Design review of a minibinder against RuvC

The target is the bacterial crossover junction endodeoxyribonuclease RuvC: MRILGIDPGCVVTGYGIIEESRGKLQHVDNGGIFPNAKAPFSDRICFIHEQIENLLKKFSPDVLALENIFVAKNVQSTLKLGHARGAVMVAAGRAKIEIFEYTALQVKQSVTGYGHAGKEQIQKMIQALLRLPGTAFADASDALAVAVCHSHSYRLQQKVKAG

The starting design is an 83-residue minibinder: MSKKRRKYVEFLIFMHKVKIRLAAEVAFYMIDNGVDDIDEIADALEAILDADPEELLKAFEKEKGVDDKLKEEYKKYLKKYKQ

Predicted complex (target, then binder):
């Protein structure tokens, strides 16, 4: 099963792609989507949407795992983040790819066993779980963590069904 | 779902959380003690994550080097889900 993990953002939307087979995880790719900060907001959202469409065509993932937004003190930033999420969701919906959503708490617990895990702890666990080389892209670790979270949730579902 | 099956499902969910936390502690312990071969760390994590829950439980109960806070958390989960 190939999983596209997305950490949505208006400045940078992170993506990570993993493959899960019989409980083993393999890194496929990761990176960031960087809309032009000087462009109108609608153009930035359109760019995010187009880049997600390109990822869906290039990698043909079976599912998209999406992180829920932390509700920040800044209402306008939270709303803009919601629009970025919407662009991702529309791209997946048009491609008929199922979307699964996870909170930051769920992702942290799934990767480290701790809901309060720090960023460095998440990065180290992702590096180990995916066997990333020492030149691995730590910047995309949050998106990879969302994908890993889904793989763990899916594997647990399979054990429940088999039991 | 029967009461026995619900308890078994809850046990599997709990053991998955224990496995992830134990895997994280093992990984950080190996890193802190100078292990830089990422494949060696990953092999250890896979062994923990793939272990049979009941066999892992037996090994965990025998291990004296396990953190006391983790043991307490484990006992609390067992007490909650055995009732």
């Amino acid at each position: 099963m190939r999983i596209l993990g997305i950490d949505p953002g208006c400045v940078v939307t992170g993506y990570g792609i993993i493959e899960e087979s019989r409980g083993k995880l393999q890194h496929v790719d990761n990176g960031g989507i960087f809309p032009n900060a000087k462009a109108p907001f609608s153009d930035r959202i359109c760019f995010i949407h187009e880049q997600i469409e390109n990822l869906l065509k290039k990698f043909s993932p079976d599912v998209l795992a999406l992180e829920n937004i932390f509700v920040a003190k800044n209402v306008q930033s939270t709303l803009k983040l919601g629009h970025a999420r919407g662009a991702v969701m529309v791209a997946a919906g048009r491609a008929k790819i199922e979307i699964f959503e996870y909170t930051a708490l769920q992702v942290k617990q799934s990767v480290t066993g701790y809901g309060h895990a720090g960023k460095e702890q998440i990065q180290k666990m992702i590096q180990a779980l995916l066997r990333l080389p020492g030149t691995a892209f730590a910047d995309a670790s949050d998106a990879l963590a969302v994908a890993v979270c889904h793989s763990h949730s899916y594997r647990l579902q399979q054990k429940v069904k088999a039991g | 779902m029967s009461k026995k099956r619900r308890k078994y499902v809850e046990f599997l969910i709990f053991m998955h959380k224990v496995k992830i936390r134990l895997a994280a502690e093992v990984a950080f312990y190996m890193i802190d003690n100078g292990v830089d071969d990422i494949d060696e760390i990953a092999d250890a994590l896979e062994a923990i994550l793939d272990a049979d829950p009941e066999e892992l439980l037996k090994a965990f109960e025998k291990e004296k080097g396990v953190d006391d806070k983790l043991k307490e958390e484990y006992k609390k989960y067992l007490k909650k889900y055995k009732q």

The site is mostly helical, spanning target residues Q109 to Y114, Q121 to L132 and H152 to the C-terminus, with R22 to L25 alongside. The binder's first helix runs from target V160 past H152, T112 and Y114 to M125. Its second helix lies against target A128 and L129 and offers several acidic side chains to target R131.

All structures and binding effects here are computed estimates, and only experiments could confirm them. Each design is built on and compared with the baseline, the best design up to that point.

Design 1. R5T/I13Y/I20S/A27W ranks far worse than the starting design. In the baseline, binder R5 hydrogen bonds to the backbone of target V160, I13 rests on target L156, I20 covers target V111 and T112, and A27 grazes target M125. The variant has no reliable pose. Shortening positions 5 and 20 may remove support while the new rings crowd their neighbors, but the effects cannot be separated.

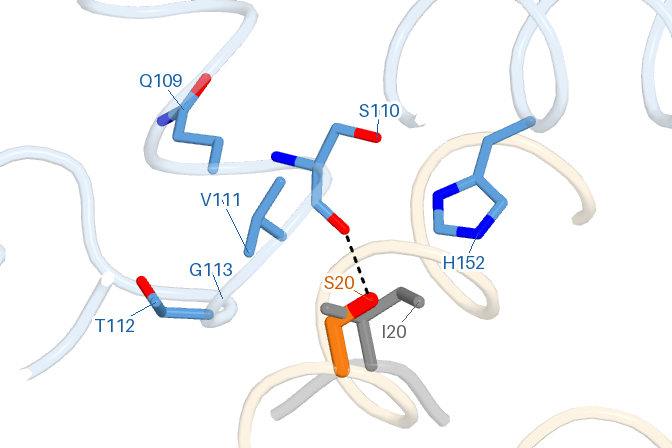
I20S near target V111, T112 and H152, with the old side chain in gray, the new one in orange and target residues in blue. In every panel, a dashed line is a polar contact in that particular model; the discussion ignores those that don't recur across predictions.

Design 2. V9T/I20Y/R21D is predicted to weaken binding. Binder V9 and I20 make nonpolar contacts with target V160 and V111/T112, while R21 both lies against and hydrogen bonds to target Y114. Aspartate is probably too short to do the same, and threonine adds a hydroxyl at a hydrophobic contact. The variant cannot be placed with confidence, so these remain inferences.

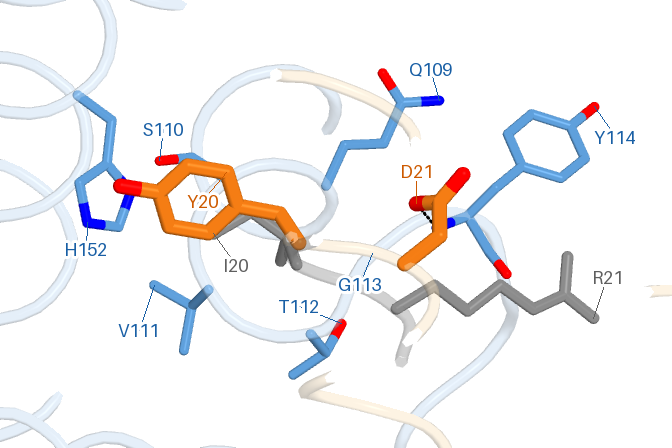
I20Y and R21D beside target V111, T112, G113 and Y114.

Design 3. With V9I/E25H/F28M, predicted affinity is lower. Besides enlarging the side chain on target V160, this replaces binder E25, which hydrogen bonds to target Y114, and F28, whose ring lies across target Q121, K124 and M125. A flexible methionine may cover that surface less well, though the pose is too uncertain to say which mutation matters.

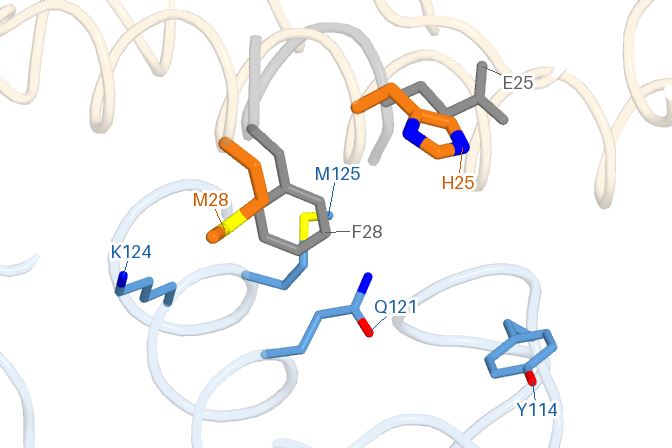
F28M and E25H with target Y114, Q121, K124 and M125.

Design 4. Y8F is predicted to be neutral. Binder Y8 has no persistent target contact, whereas F8 touches target G163, and binder R21 gains a hydrogen bond to the backbone of target G113. These additions bring no clear benefit, and the starting design remains the baseline.

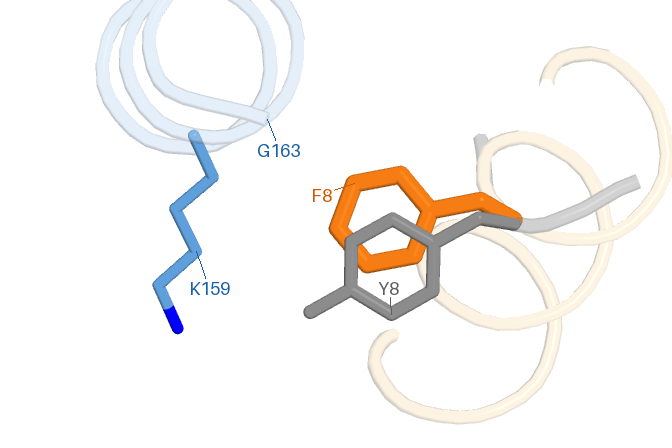
Y8F near target K159 and G163.

Design 5. A27N ranks better. Where alanine only brushes target M125, asparagine packs against it and hydrogen bonds to the backbone of target K124. A modestly longer, polar side chain seems to suit this spot, even though binder L45 loses contact with target A128 and L129. A27N enters the baseline.

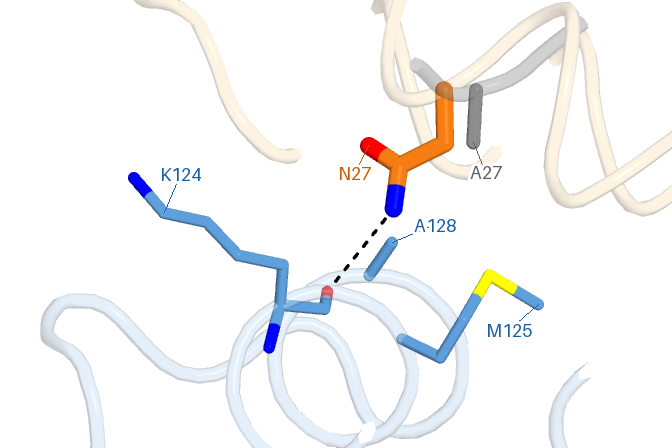
A27N next to target K124, M125 and A128.

Design 6. I13K/A24S/D50N/D67A is predicted to strengthen binding by a large margin. Binder S24 keeps the alanine's contacts with target T112 and M125 and adds a hydrogen bond to the T112 backbone. D50, which pairs with target K24 in the current baseline, becomes an asparagine that sits against target G23 and hydrogen bonds to its backbone and to target R155. K13 only grazes target L156, and position 67 stays off the interface. Binder L45 regains target L129, while L12, H16 and I20 lose some contacts. The new hydrogen bonds are a plausible source of the gain, but no mutation is isolated. All four are carried forward.

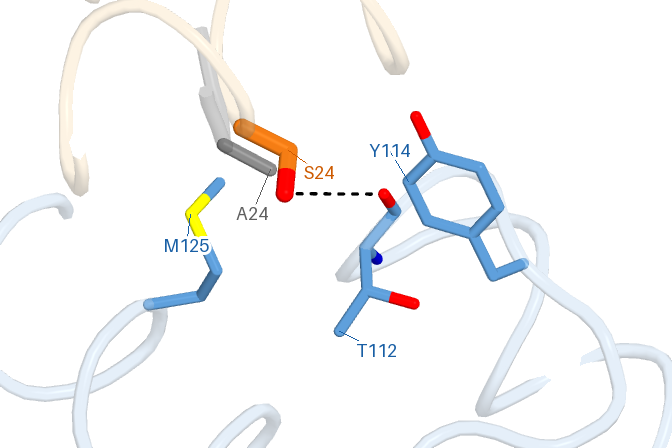
A24S among target T112, Y114 and M125.

Design 7. S24F raises predicted affinity. The serine's hydrogen bond to target T112 goes, but the ring still touches T112 and M125 and extends to target Y114 and Q121. Binder F28 also regains target M125, and L12 regains target K159. Filling this space with an aromatic group appears to be worth more than the serine's bond and that of binder N27 to target K124, which also disappears. F24 joins the baseline.

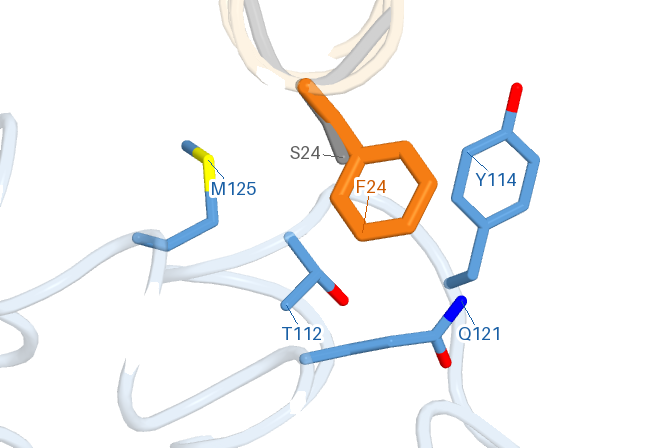
S24F among target T112, Y114, Q121 and M125.

Design 8. A42V is predicted to be strongly deleterious. Valine touches target R131 just as alanine does, but the surroundings loosen: binder I38 loses target Q127, L45 loses target L129, and the D39 backbone no longer hydrogen bonds to R131. The branched side chain probably holds the second helix away from the target. A42 stays.

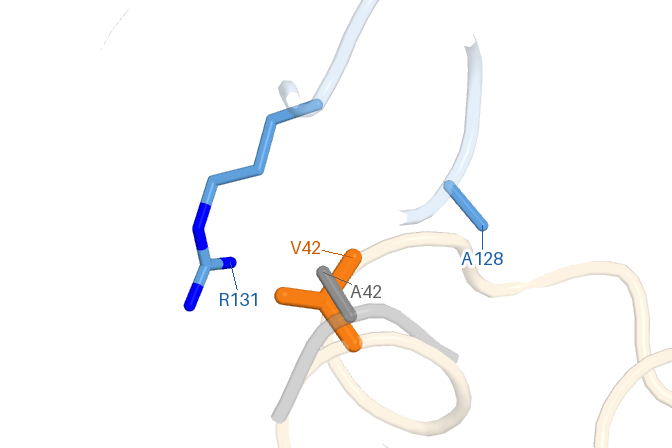
A42V facing target A128 and R131.

Design 9. L49I ranks worse. Binder L49 lightly touches target L129 and H152, and isoleucine is just as marginal, brushing L129 and R155. Elsewhere, binder F28 loses target M125 and I20 shifts from target S110 to V111. Branching next to the backbone may disturb how the binder's helices sit together, but the local contacts explain little.

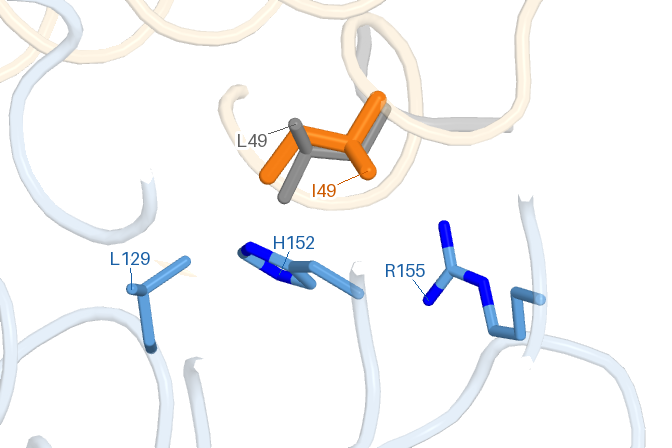
L49I near target L129, H152 and R155.

Design 10. K19A leaves predicted affinity about the same. It removes a positive charge close to target K159, the alanine makes no lasting contact, and binder R5 picks up target G163. The apparent repulsion seems to cost little, perhaps because flexible lysines can turn away into solvent. The baseline keeps K19.

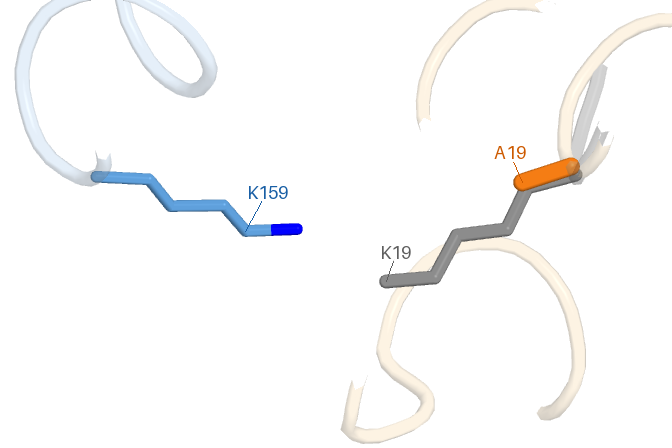
K19A opposite target K159.

Design 11. I20Y/I41V/E46D lowers predicted affinity. Binder I20 lies on target S110, T112 and G113, whereas tyrosine points toward target V111, L129 and H152 and hydrogen bonds to H152. Contacts shift along the first helix, with binder L12 moving from target V160 to L156. V41 still skims target A128, and D46 keeps the salt bridge to target R131. The tyrosine makes the most visible change and is the likeliest cause, although the two shortened side chains may contribute.

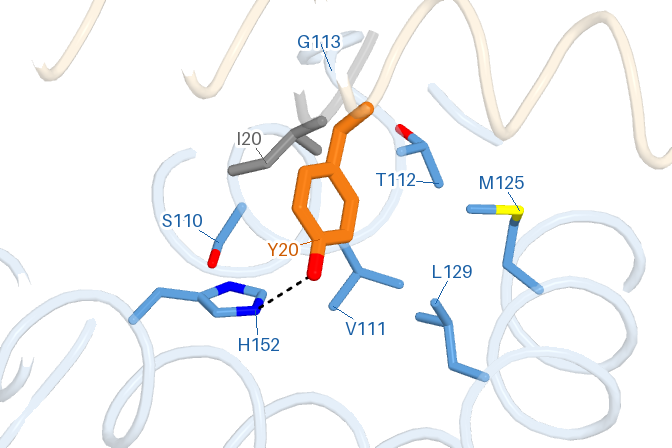
I20Y among target S110, V111, T112, G113, L129 and H152.

Design 12. K19W/I38Y/A42V/N50Y ranks far worse. No dependable pose emerges. The set repeats A42V, which is unfavorable by itself, and puts a large ring near target K159. It also replaces binder I38, which rests on target Q127, A128 and R131, and N50, which hydrogen bonds to target G23 and R155. Since valine alone could account for a large drop, little can be concluded about the three aromatics.

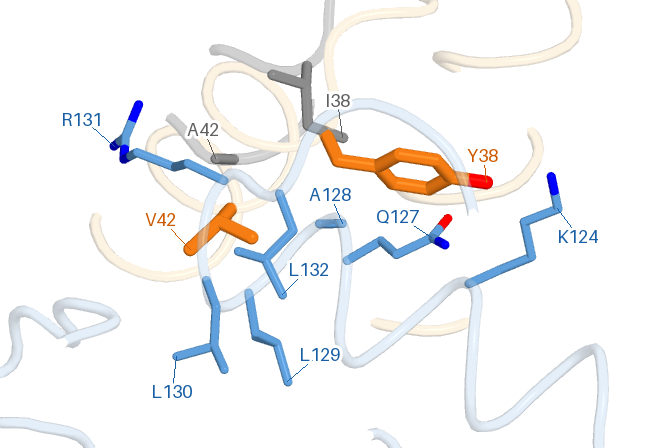
I38Y and A42V laid onto the baseline's pose, near target Q127, A128 and R131.

Design 13. K19F is predicted to weaken binding sharply. Like K19A, it removes the charge near target K159, but this time the complex cannot be modelled with confidence. That points to the bulky hydrophobic ring as the problem, since losing the charge is tolerated. There are no contacts to show how it interferes.

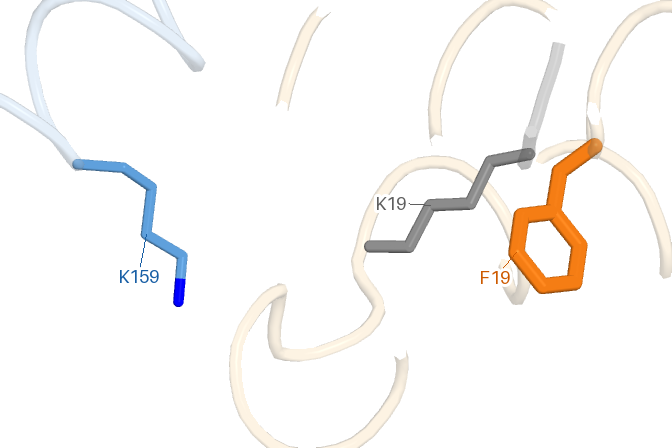
K19F opposite target K159.

Design 14. V9I/M15H/A42G is predicted to be beneficial. Binder I9 stays on target V160, and position 15 has no regular target contact before or after. G42 trades the alanine's packing against target R131 for a backbone hydrogen bond to it, while binder D39 loses both its backbone bond and its salt bridge to R131. Together with the A42V result, this suggests that R131 needs room close to the helix, though glycine cannot be credited alone. All three mutations enter the baseline.

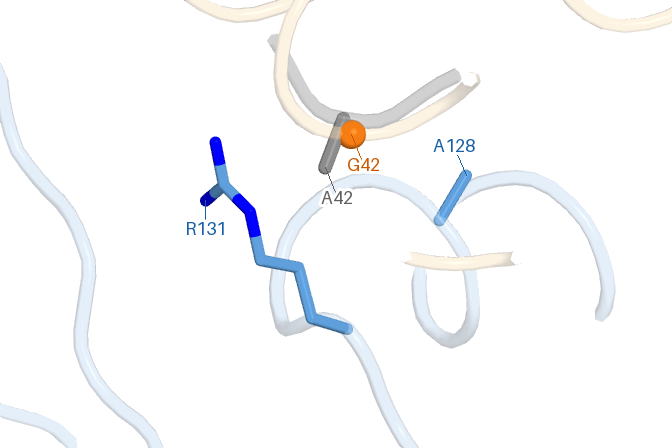
A42G facing target A128 and R131.

Design 15. With I20Y/F24Y/N50D, predicted affinity is much lower. Binder Y20 again turns toward target V111, L129 and H152, and the start of the first helix loses contacts, R5 and Y8 with target G163 and L12 with target V160. Y24 touches the same residues as phenylalanine, with no hydrogen bond to show for its hydroxyl. D50 exchanges the bonds to target G23 and R155 for a salt bridge to target K24. Each change could plausibly contribute, and none is kept.

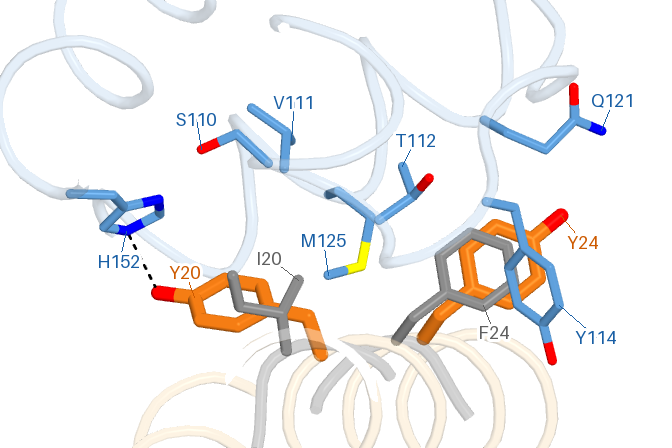
I20Y and F24Y with target V111, T112, Y114, Q121, M125 and H152.

Design 14 is the best overall, ranking far better than the start with a confidently predicted interface. It carries V9I/I13K/M15H/A24F/A27N/A42G/D50N/D67A: MSKKRRKYIEFLKFHHKVKIRLAFEVNFYMIDNGVDDIDEIGDALEAILNADPEELLKAFEKEKGVADKLKEEYKKYLKKYKQ

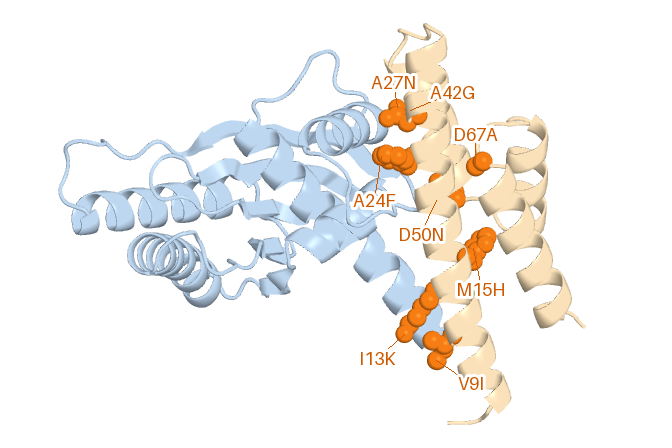
The whole final complex, with the target in pale blue, the binder in pale orange and the side chains that differ from the start as orange spheres.

The predictions favor a binder that covers the patch formed by target T112, Y114, Q121 and M125. Phenylalanine at binder position 24 and asparagine at 27 each help as single mutations, and F28 extends the cover to target K124. Binder R21 and E25 hydrogen bond to target G113 and Y114, while I9, L12 and H16 line the target's C-terminal helix and R5 bonds to the backbone at its end. These supporting roles rest mainly on modelled contacts.

On the second helix, the favored arrangement surrounds target R131 with a very small residue at binder position 42, acids at 43 and 46, and isoleucine at 38. Binder L45 covers target M125 and L129. Asparagine at 50 reaches target G23 and R155, although it is only tested alongside other mutations.

The predictions argue against valine at binder position 42, phenylalanine at 19 and isoleucine in place of L49. Isoleucine looks the safer choice at 20, since every design with tyrosine or serine there ranks worse, though always in combination. Removing the charge at 19 or the hydroxyl at 8 offers no clear predicted gain.